Q: A tyrosine sits on a strand of sex-regulated protein janus-B, from Rhabditida, with a helix nearby. How does this nanobody meet that surface?

Target: MSLRNVPDVDIDPEGVFKYIMIKVTAKQTSEEKMIVRGYKHCKWHKNIFKQTEKEIGASFSLKCVGGGRIMHEPQKKSLFVYGYSQRYGPAKHEQTVNLLQKKYPEYKITYSYEGY

Starting nanobody: QVQLQESGGGLVQPGGSLRLSCAASGFTVRDYEMSWVRQAPGEGREWVSGIEANSVTTDYADSVKGRFTIARDNVKNTLYLLMDSLKSDDTAVYYCAKNSWVPIGGEVELKRSWGQGTQVTVSS

This is the structural model for those sequences.
């Protein structure tokens, strides 16, 4: 599995959920990119990280660089990125929304470092 | 007012090339993040390529990387998309977009302005 085939963004289609930003490094090539993952079924930010490790596999080294929450309202075509992870600290939400606007180019996208 | 006008679309065979243009008025293209976004029939809009404000830094969707080139001419106030090795999957309306990240009351919101689009059709 090449780094190109790891999705940049995988988040739930609707709801309010925790998210993390992960730096993914291909062990063979040392190439790296930032990815966004967020799932309603993950109670803690750590759960998102562990799920992503299992899905991506051993060819990659992963580092969580922060987190927060995403409010995804598909009927309004709206994404709001905010807050922080108690375990990992706040992600750089600017980087997160830059990835999101590429997957959701019609969306109203907003971020804030406030809230939890 | 802000206006974006795309042109240069048309019918082309697979493997062909096109250059799209986006003439801008009411703002300076150098000062804003600019992008190309496309929409195939019956589908949502798909981001294709972007270029950062005041920079030569560009990025591309994986589906077009190595085939498409985004460029900005600051003298003509125009954004371009050079498309090579076109495939039937590239058939879409192509929109030029201006992005602004605007602080509003403790939040930052993406504001977008869109052109009317130009049709690209790749068929044999």
């Amino acid at each position: 599995m090449s780094l190109r085939n790891v999705p940049d963004v995988d988040i739930d289609p609707e709801g309010v959920f925790k998210y993390i930003m992960i730096k993914v490094t291909a062990k063979q090539t040392s190439e790296e990119k930032m990815i966004v993952r967020g799932y309603k079924h993950c109670k803690w930010h750590k759960n998102i990280f562990k799920q992503t490790e299992k899905e991506i596999g051993a060819s990659f080294s992963l580092k969580c660089v922060g987190g927060g929450r995403i409010m995804h309202e598909p009927q309004k075509k709206s994404l709001f990125v905010y807050g922080y992870s108690q375990r990992y600290g706040p992600a750089k939400h600017e980087q997160t929304v830059n990835l999101l606007q590429k997957k959701y180019p019609e969306y109203k996208i907003t971020y804030s470092y406030e809230g939890y | 007012q802000v206006q974006l006008q795309e042109s240069g679309g048309g019918l082309v065979q697979p493997g062909g090339s096109l250059r799209l243009s986006c003439a801008a008025s009411g703002f300076t293209v150098r000062d804003y993040e600019m992008s190309w976004v496309r929409q195939a029939p019956g589908e949502g809009r798909e981001w294709v390529s972007g270029i950062e404000a005041n920079s030569v830094t560009t990025d591309y969707a994986d589906s077009v990387k190595g085939r498409f080139t985004i460029a900005r001419d600051n003298v003509k106030n125009t954004l371009y998309l050079l498309m090579d090795s076109l495939k039937s999957d590239d058939t879409a309306v192509y929109y030029c977009a201006k992005n602004s990240w605007v602080p509003i009351g403790g939040e930052v919101e993406l504001k977008r302005s869109w052109g009317q689009g130009t049709q690209v059709t790749v068929s044999s």

A: Every structure and outcome here is predicted, and none comes from experiment. The nanobody's CDR3 loop lies along the strand, its Val108 and Leu110 pairing backbone to backbone with target Tyr111 and Ile109. Its framework rests on target Lys102, Pro105 and Glu106. Numbering runs sequentially along each chain.

Q: Taking that nanobody as the parent, how does E107T+V108I change binding?

A: It erodes predicted binding. In the parent's CDR3, Glu107 lies against target Phe80 and Val108 against target Tyr111. The mutant cannot be placed reliably, so no contacts show which change is responsible.

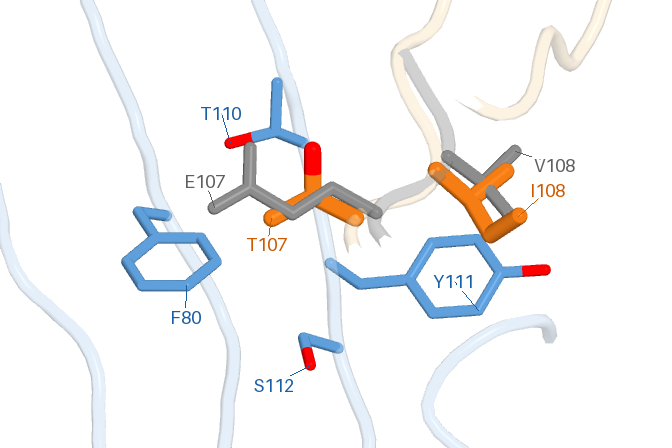
E107T+V108I near target Phe80, Thr110, Tyr111 and Ser112, with old side chains gray, new ones orange and the target's blue. Each close-up shows one of several predicted models, with close polar atoms joined by dashes; the text follows the consensus of the predictions, so the two can differ.

Q: If the parent acquires G106K, which way does binding move?

A: Upward, in the prediction, and this mutant becomes the parent. CDR3 position 106 keeps its backbone hydrogen bond to target Ser112, while the new side chain reaches target Glu114. A positive lysine plausibly suits that acidic neighbor.

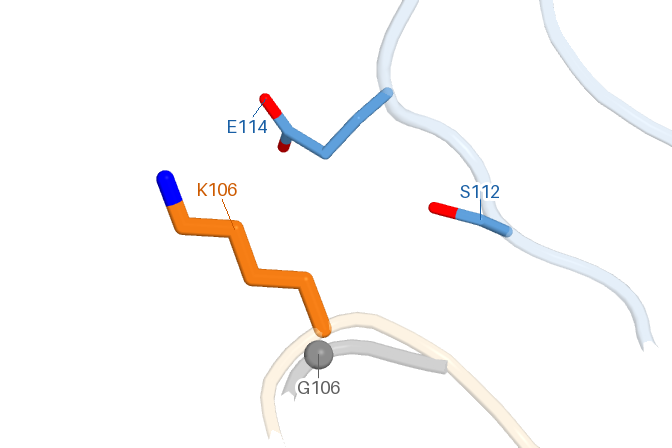
G106K beside target Ser112 and Glu114.

Q: Does E107R weaken or strengthen binding?

A: It weakens modelled binding, so the parent stays. Arginine touches target Phe80 and Thr110 just as glutamate does, and binder Glu109 gains contact with that threonine. The charge reverses, but the contacts don't explain the loss.

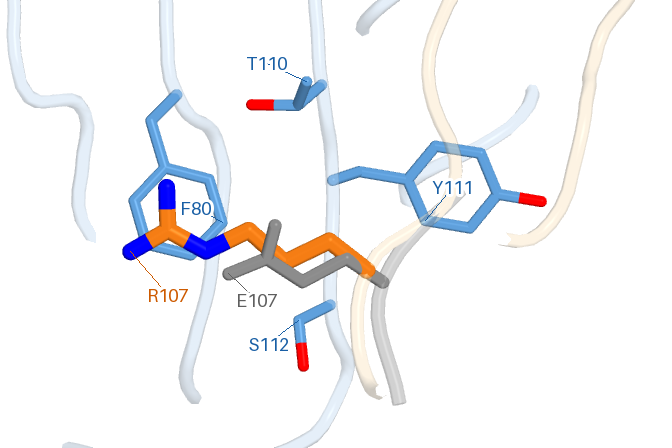
E107R with target Phe80, Thr110, Tyr111 and Ser112.

Q: What does E33I+W101L+E107R do to binding?

A: It boosts predicted binding, and all three changes carry forward. In CDR1, Ile33 settles against target Asn98, which glutamate only grazes. In CDR3, Leu101 meets target Glu94, whereas tryptophan covers target Val97 and Tyr111. Binder Asn99 gains a hydrogen bond to target Asn98, and Lys106 eases off target Glu114. Since E107R alone fares worse, the benefit probably involves one or both of the others.

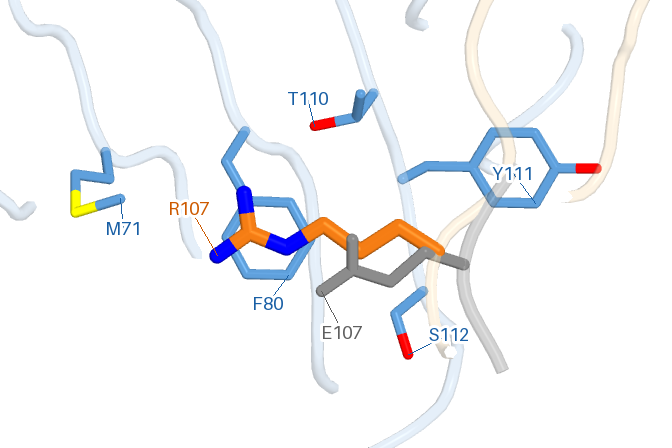
E107R among target Met71, Phe80, Thr110 and Tyr111.

Q: Suppose the parent takes on K106T+V108W+E109M. Where does binding go?

A: Sharply downward, as computed. The contacts hardly differ: Thr106 stays peripheral, Trp108 pairs with target Tyr111, and Met109 lies on target Lys108 and Thr110. Extra bulk at 108 or lost charge at 109 could be the cost. The parent is kept.

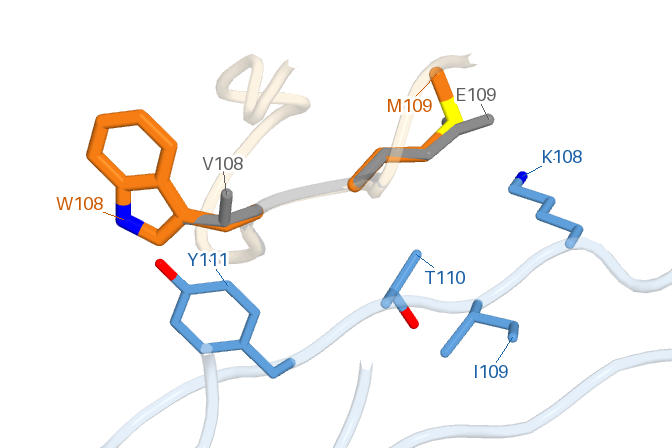
V108W+E109M along target Lys108, Ile109, Thr110 and Tyr111.

Q: Is binding weaker or stronger with R107L?

A: Neither; the prediction is about level, and Arg107 stays. Leucine keeps target Phe80 and lets go of target Thr110, suggesting that a nonpolar chain against the ring serves about as well as arginine.

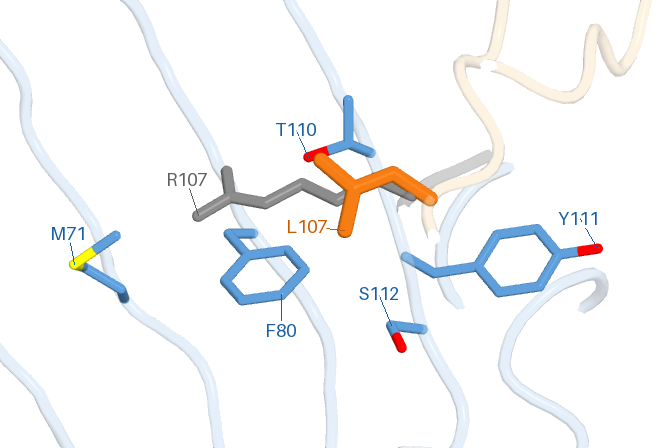
R107L near target Met71, Phe80 and Thr110.

Q: Briefly, how does K106Y+R107V+V108A affect binding?

A: It erodes predicted binding severely. The parent sets Arg107 on target Phe80 and Thr110, and Val108 on target Tyr111, but the mutant has no dependable placement. Shortening both side chains may remove needed packing, though Tyr106 could also contribute.

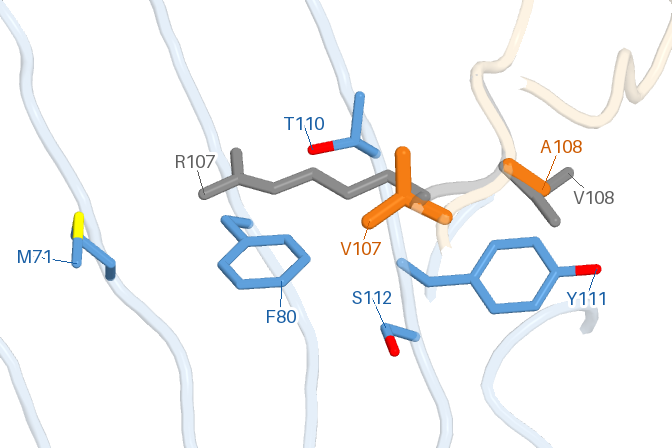
R107V+V108A with target Phe80, Thr110 and Tyr111.

Q: With L101F+R107E+R112I, which direction would binding move?

A: Probably nowhere; it is modelled as roughly flat, and the parent stands. Phe101 adds target Val97 and Tyr111 to leucine's contact with Glu94, while binder Glu107 loses target Thr110. In CDR3, Ile112 trades arginine's hydrogen bond to the target Pro105 backbone for contact with target Gln101. Gains and losses may cancel.

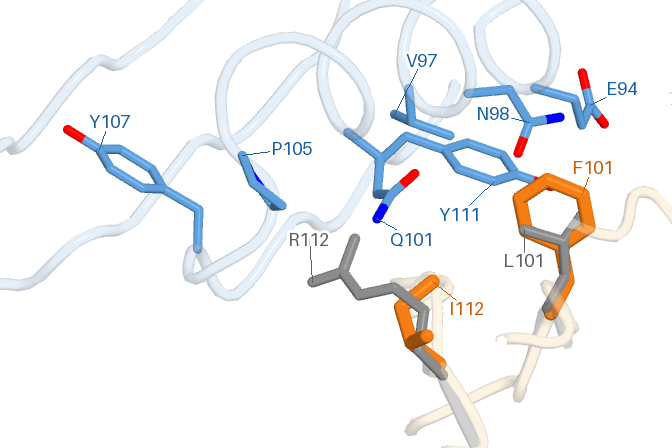
L101F+R112I with target Glu94, Val97, Gln101, Pro105 and Tyr111.

Q: Does L101F+R107K strengthen binding or weaken it?

A: It weakens it in the prediction. Phe101 again spans target Glu94, Val97 and Tyr111, and Lys107 keeps arginine's partners, target Phe80 and Thr110. These contacts offer no clear reason for the drop, and neither change is kept.

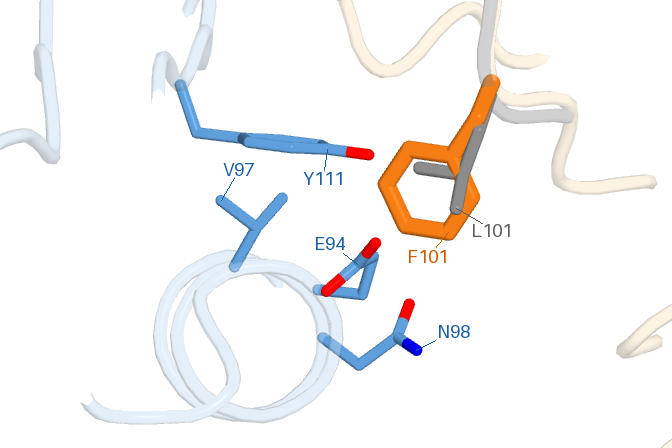
L101F beside target Glu94, Val97, Asn98 and Tyr111.

Q: How does D59N+K106T+R107S alter binding?

A: It erodes computed binding. In CDR2, neutral Asn59 gives up aspartate's salt bridge to target Lys102. Ser107 scarcely reaches target Phe80, and binder Leu101 leaves target Glu94. Thr106 touches target Glu114 and bonds through its backbone to target Ser112, apparently too little to compensate.

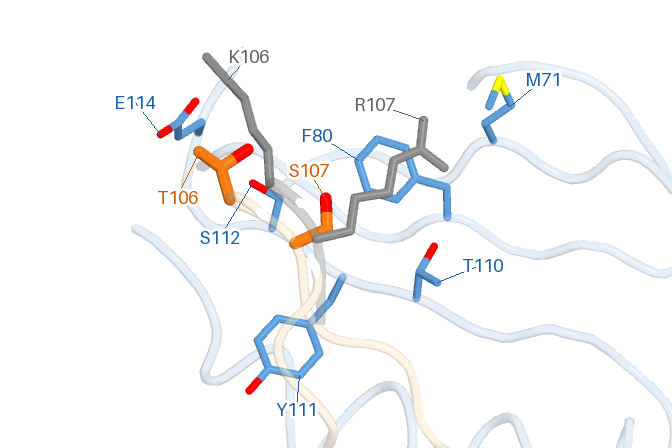
K106T+R107S near target Phe80, Thr110, Ser112 and Glu114.

Q: If the parent picks up I33L+V108S+L110Q, where does binding head?

A: Far downward, by prediction, with no trustworthy arrangement of the complex. The parent's Ile33 meets target Asn98, its Val108 meets target Tyr111, and its Leu110 nestles against Val97, Asn98 and Gln101 of the target helix. Polar replacements at 108 and 110 are probably costly to bury, although no change is isolated.

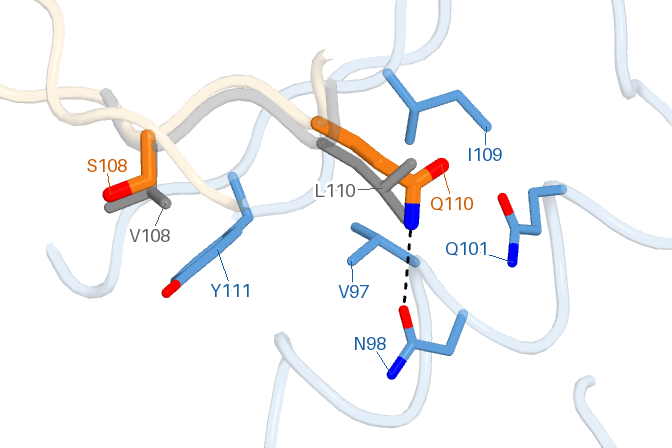
V108S+L110Q with target Val97, Asn98, Gln101, Ile109 and Tyr111.

Q: Would K106G+L110S loosen or tighten binding?

A: It is expected to loosen it greatly. Ser110 still pairs with the target Ile109 backbone and hydrogen-bonds to target Gln101, but leucine's packing on the helix disappears. The nanobody shifts, and its Ile33 and Asn99 both lose target Asn98. Leu110 thus looks like an anchor, though this mutant also undoes the favorable G106K.

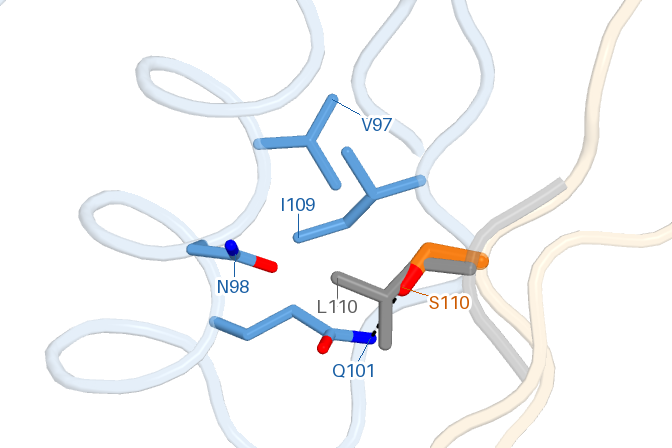
L110S beside target Val97, Asn98, Gln101 and Ile109.

Q: What is the effect of E109T on binding?

A: It erodes modelled binding. Glu109 lies across target Lys108 and Thr110, whereas threonine reaches only Thr110. A longer, negative side chain probably suits that lysine better, even without a salt bridge.

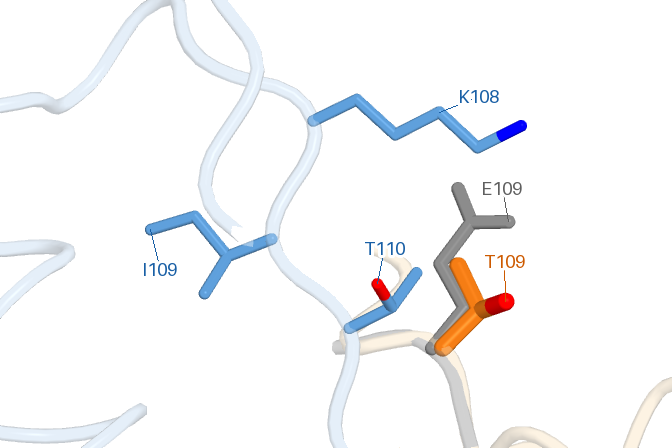
E109T against target Lys108, Ile109 and Thr110.

Q: Given V108L alone, which way does binding go?

A: Steeply downward, the prediction says. Valine pairs with and leans on target Tyr111, while the leucine mutant finds no convincing fit. Both are hydrophobic, so shape is the likely issue: valine is smaller and branches next to the backbone, which favors an extended strand.

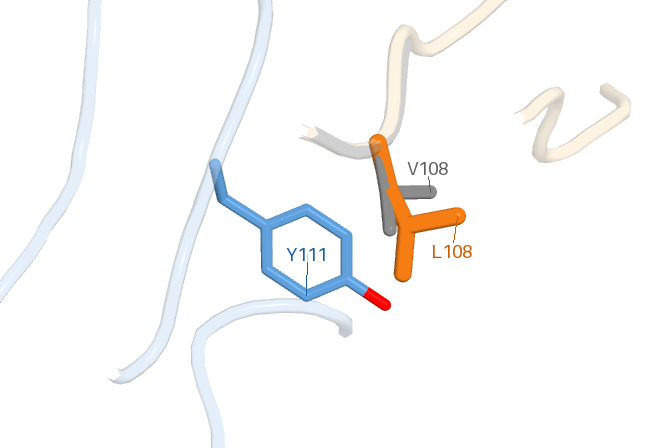
V108L next to target Tyr111.

Q: Does N99S+R107F+V108Y weaken or strengthen binding?

A: It greatly weakens predicted binding. The hydrogen bond from CDR3 position 99 moves from target Asn98 to Gln101. Phe107 keeps target Phe80 but exchanges Thr110 for Ser112, and Tyr108 still pairs with target Tyr111. Losing valine is a suspect, but the contacts don't settle it.

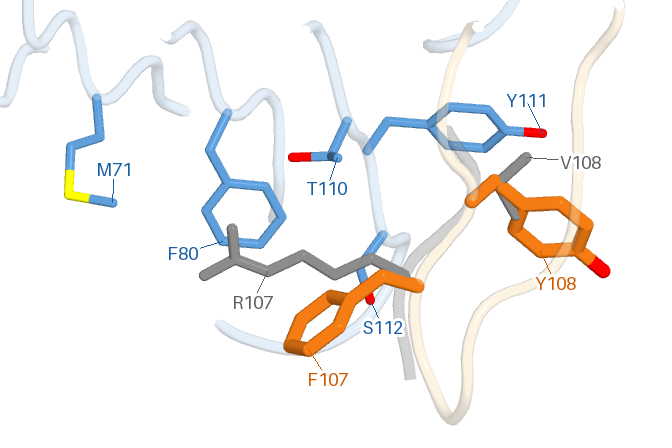
R107F+V108Y among target Phe80, Thr110, Tyr111 and Ser112.

Q: How does binding respond to N99F+V108Y+R112K?

A: It erodes badly, as modelled. Phe99 touches target Gln101 but cannot supply asparagine's hydrogen bond to target Asn98. Tyr108 and Lys112 preserve the old contacts, yet binder Ile33 loses target Asn98 and binder Leu110 loses target Val97. The added rings may disturb the fit against the helix.

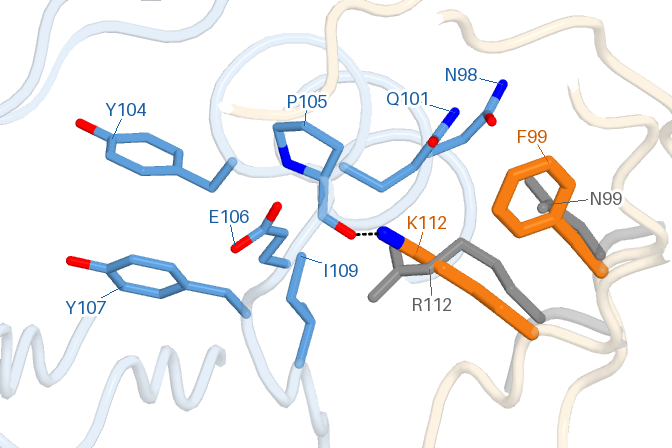
N99F+R112K near target Asn98, Gln101 and Pro105.

Q: Were the parent to acquire D59Q+V108Y, where would binding move?

A: A long way down, by computation, so the parent is unchanged. Gln59 loses the salt bridge to target Lys102. Tyr108 holds on to target Tyr111, but binder Leu110 again slips from target Val97. Both lost charge and added bulk may matter.

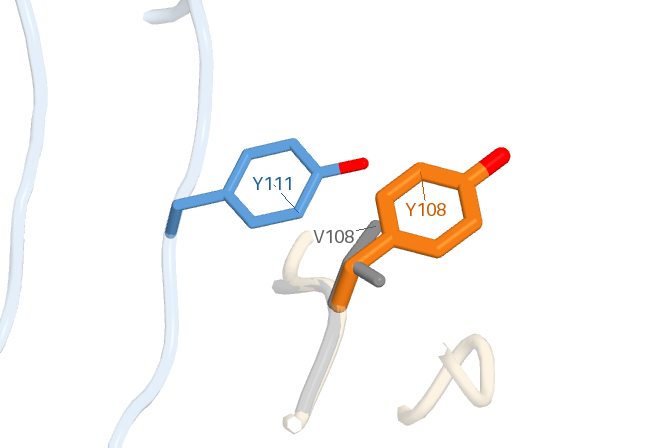
V108Y beside target Tyr111.

Q: Is binding stronger or weaker with L101F+R112V?

A: Stronger, as predicted, and this becomes the parent. Phe101 reaches beyond target Glu94 to Val97 and Tyr111, bridging helix and strand. Val112 drops the hydrogen bond to target Pro105 and rests on target Gln101. Other mutants with Phe101 come out level or worse, so the credit goes to the pair.

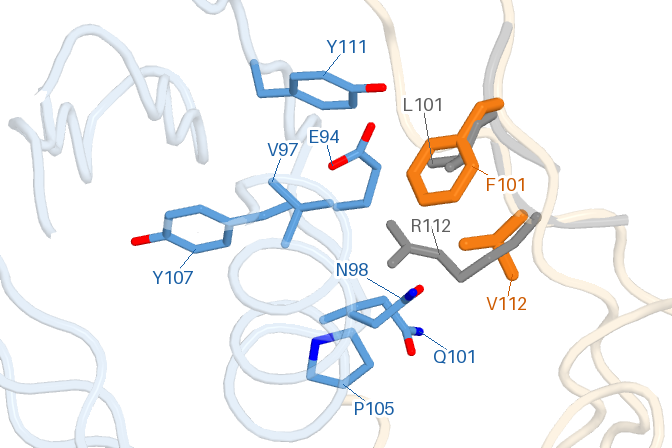
L101F+R112V with target Glu94, Val97, Gln101, Pro105 and Tyr111.

Q: How does F101H+V108N+E109D change binding?

A: It erodes predicted binding heavily, and the parent stays. The nanobody shifts, and none of the new residues keeps a lasting contact, whereas the old ones cover target Glu94, Val97, Lys108, Thr110 and Tyr111. Greater polarity at 101 and 108 and a shorter reach at 109 could each contribute.

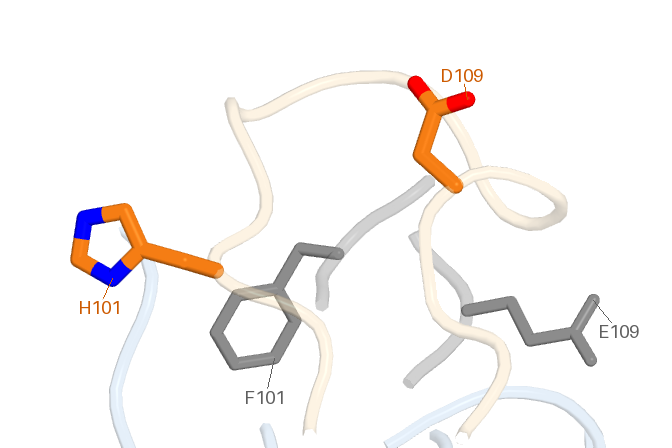
F101H+E109D, with the old binder laid onto the new pose.

Q: Which design ranks highest overall?

A: The one carrying E33I+W101F+G106K+E107R+R112V relative to the start. It is predicted to bind far better than the starting nanobody, with a confidently modelled interface.

Its sequence: QVQLQESGGGLVQPGGSLRLSCAASGFTVRDYIMSWVRQAPGEGREWVSGIEANSVTTDYADSVKGRFTIARDNVKNTLYLLMDSLKSDDTAVYYCAKNSFVPIGKRVELKVSWGQGTQVTVSS

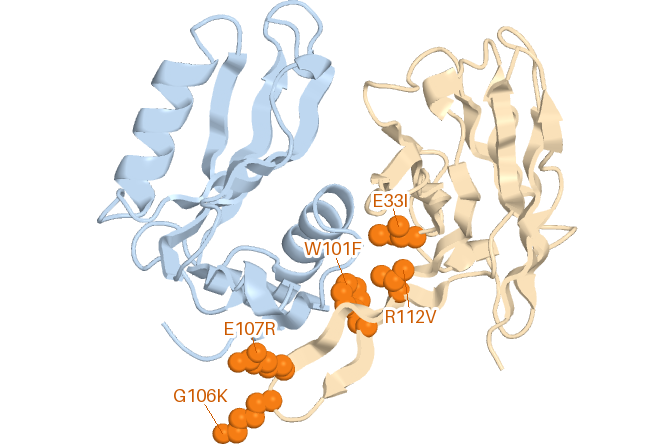
The whole final complex, target pale blue and binder pale orange, with side chains that differ from the start as orange spheres.

Q: What does this target want from a binder?

A: The predictions favor a CDR3 that pairs with the target strand through compact Val108 on target Tyr111 and hydrophobic Leu110, which also reaches the helix. Between them, they favor a long, acidic Glu109 beside target Lys108.

Around that core, they prefer Asp59 opposite target Lys102, Ile33 and Asn99 at target Asn98, and aromatic Phe101 together with small, nonpolar Val112. Lysine outranks glycine at binder position 106, while arginine and leucine serve about equally at 107, against target Phe80.

They argue against polar residues at binder position 110 and against removing the acids at 59 and 109, though much of that evidence comes from combined changes. Above all, they favor leaving Val108 alone: every mutant replacing it fares worse, even when the only change is to leucine.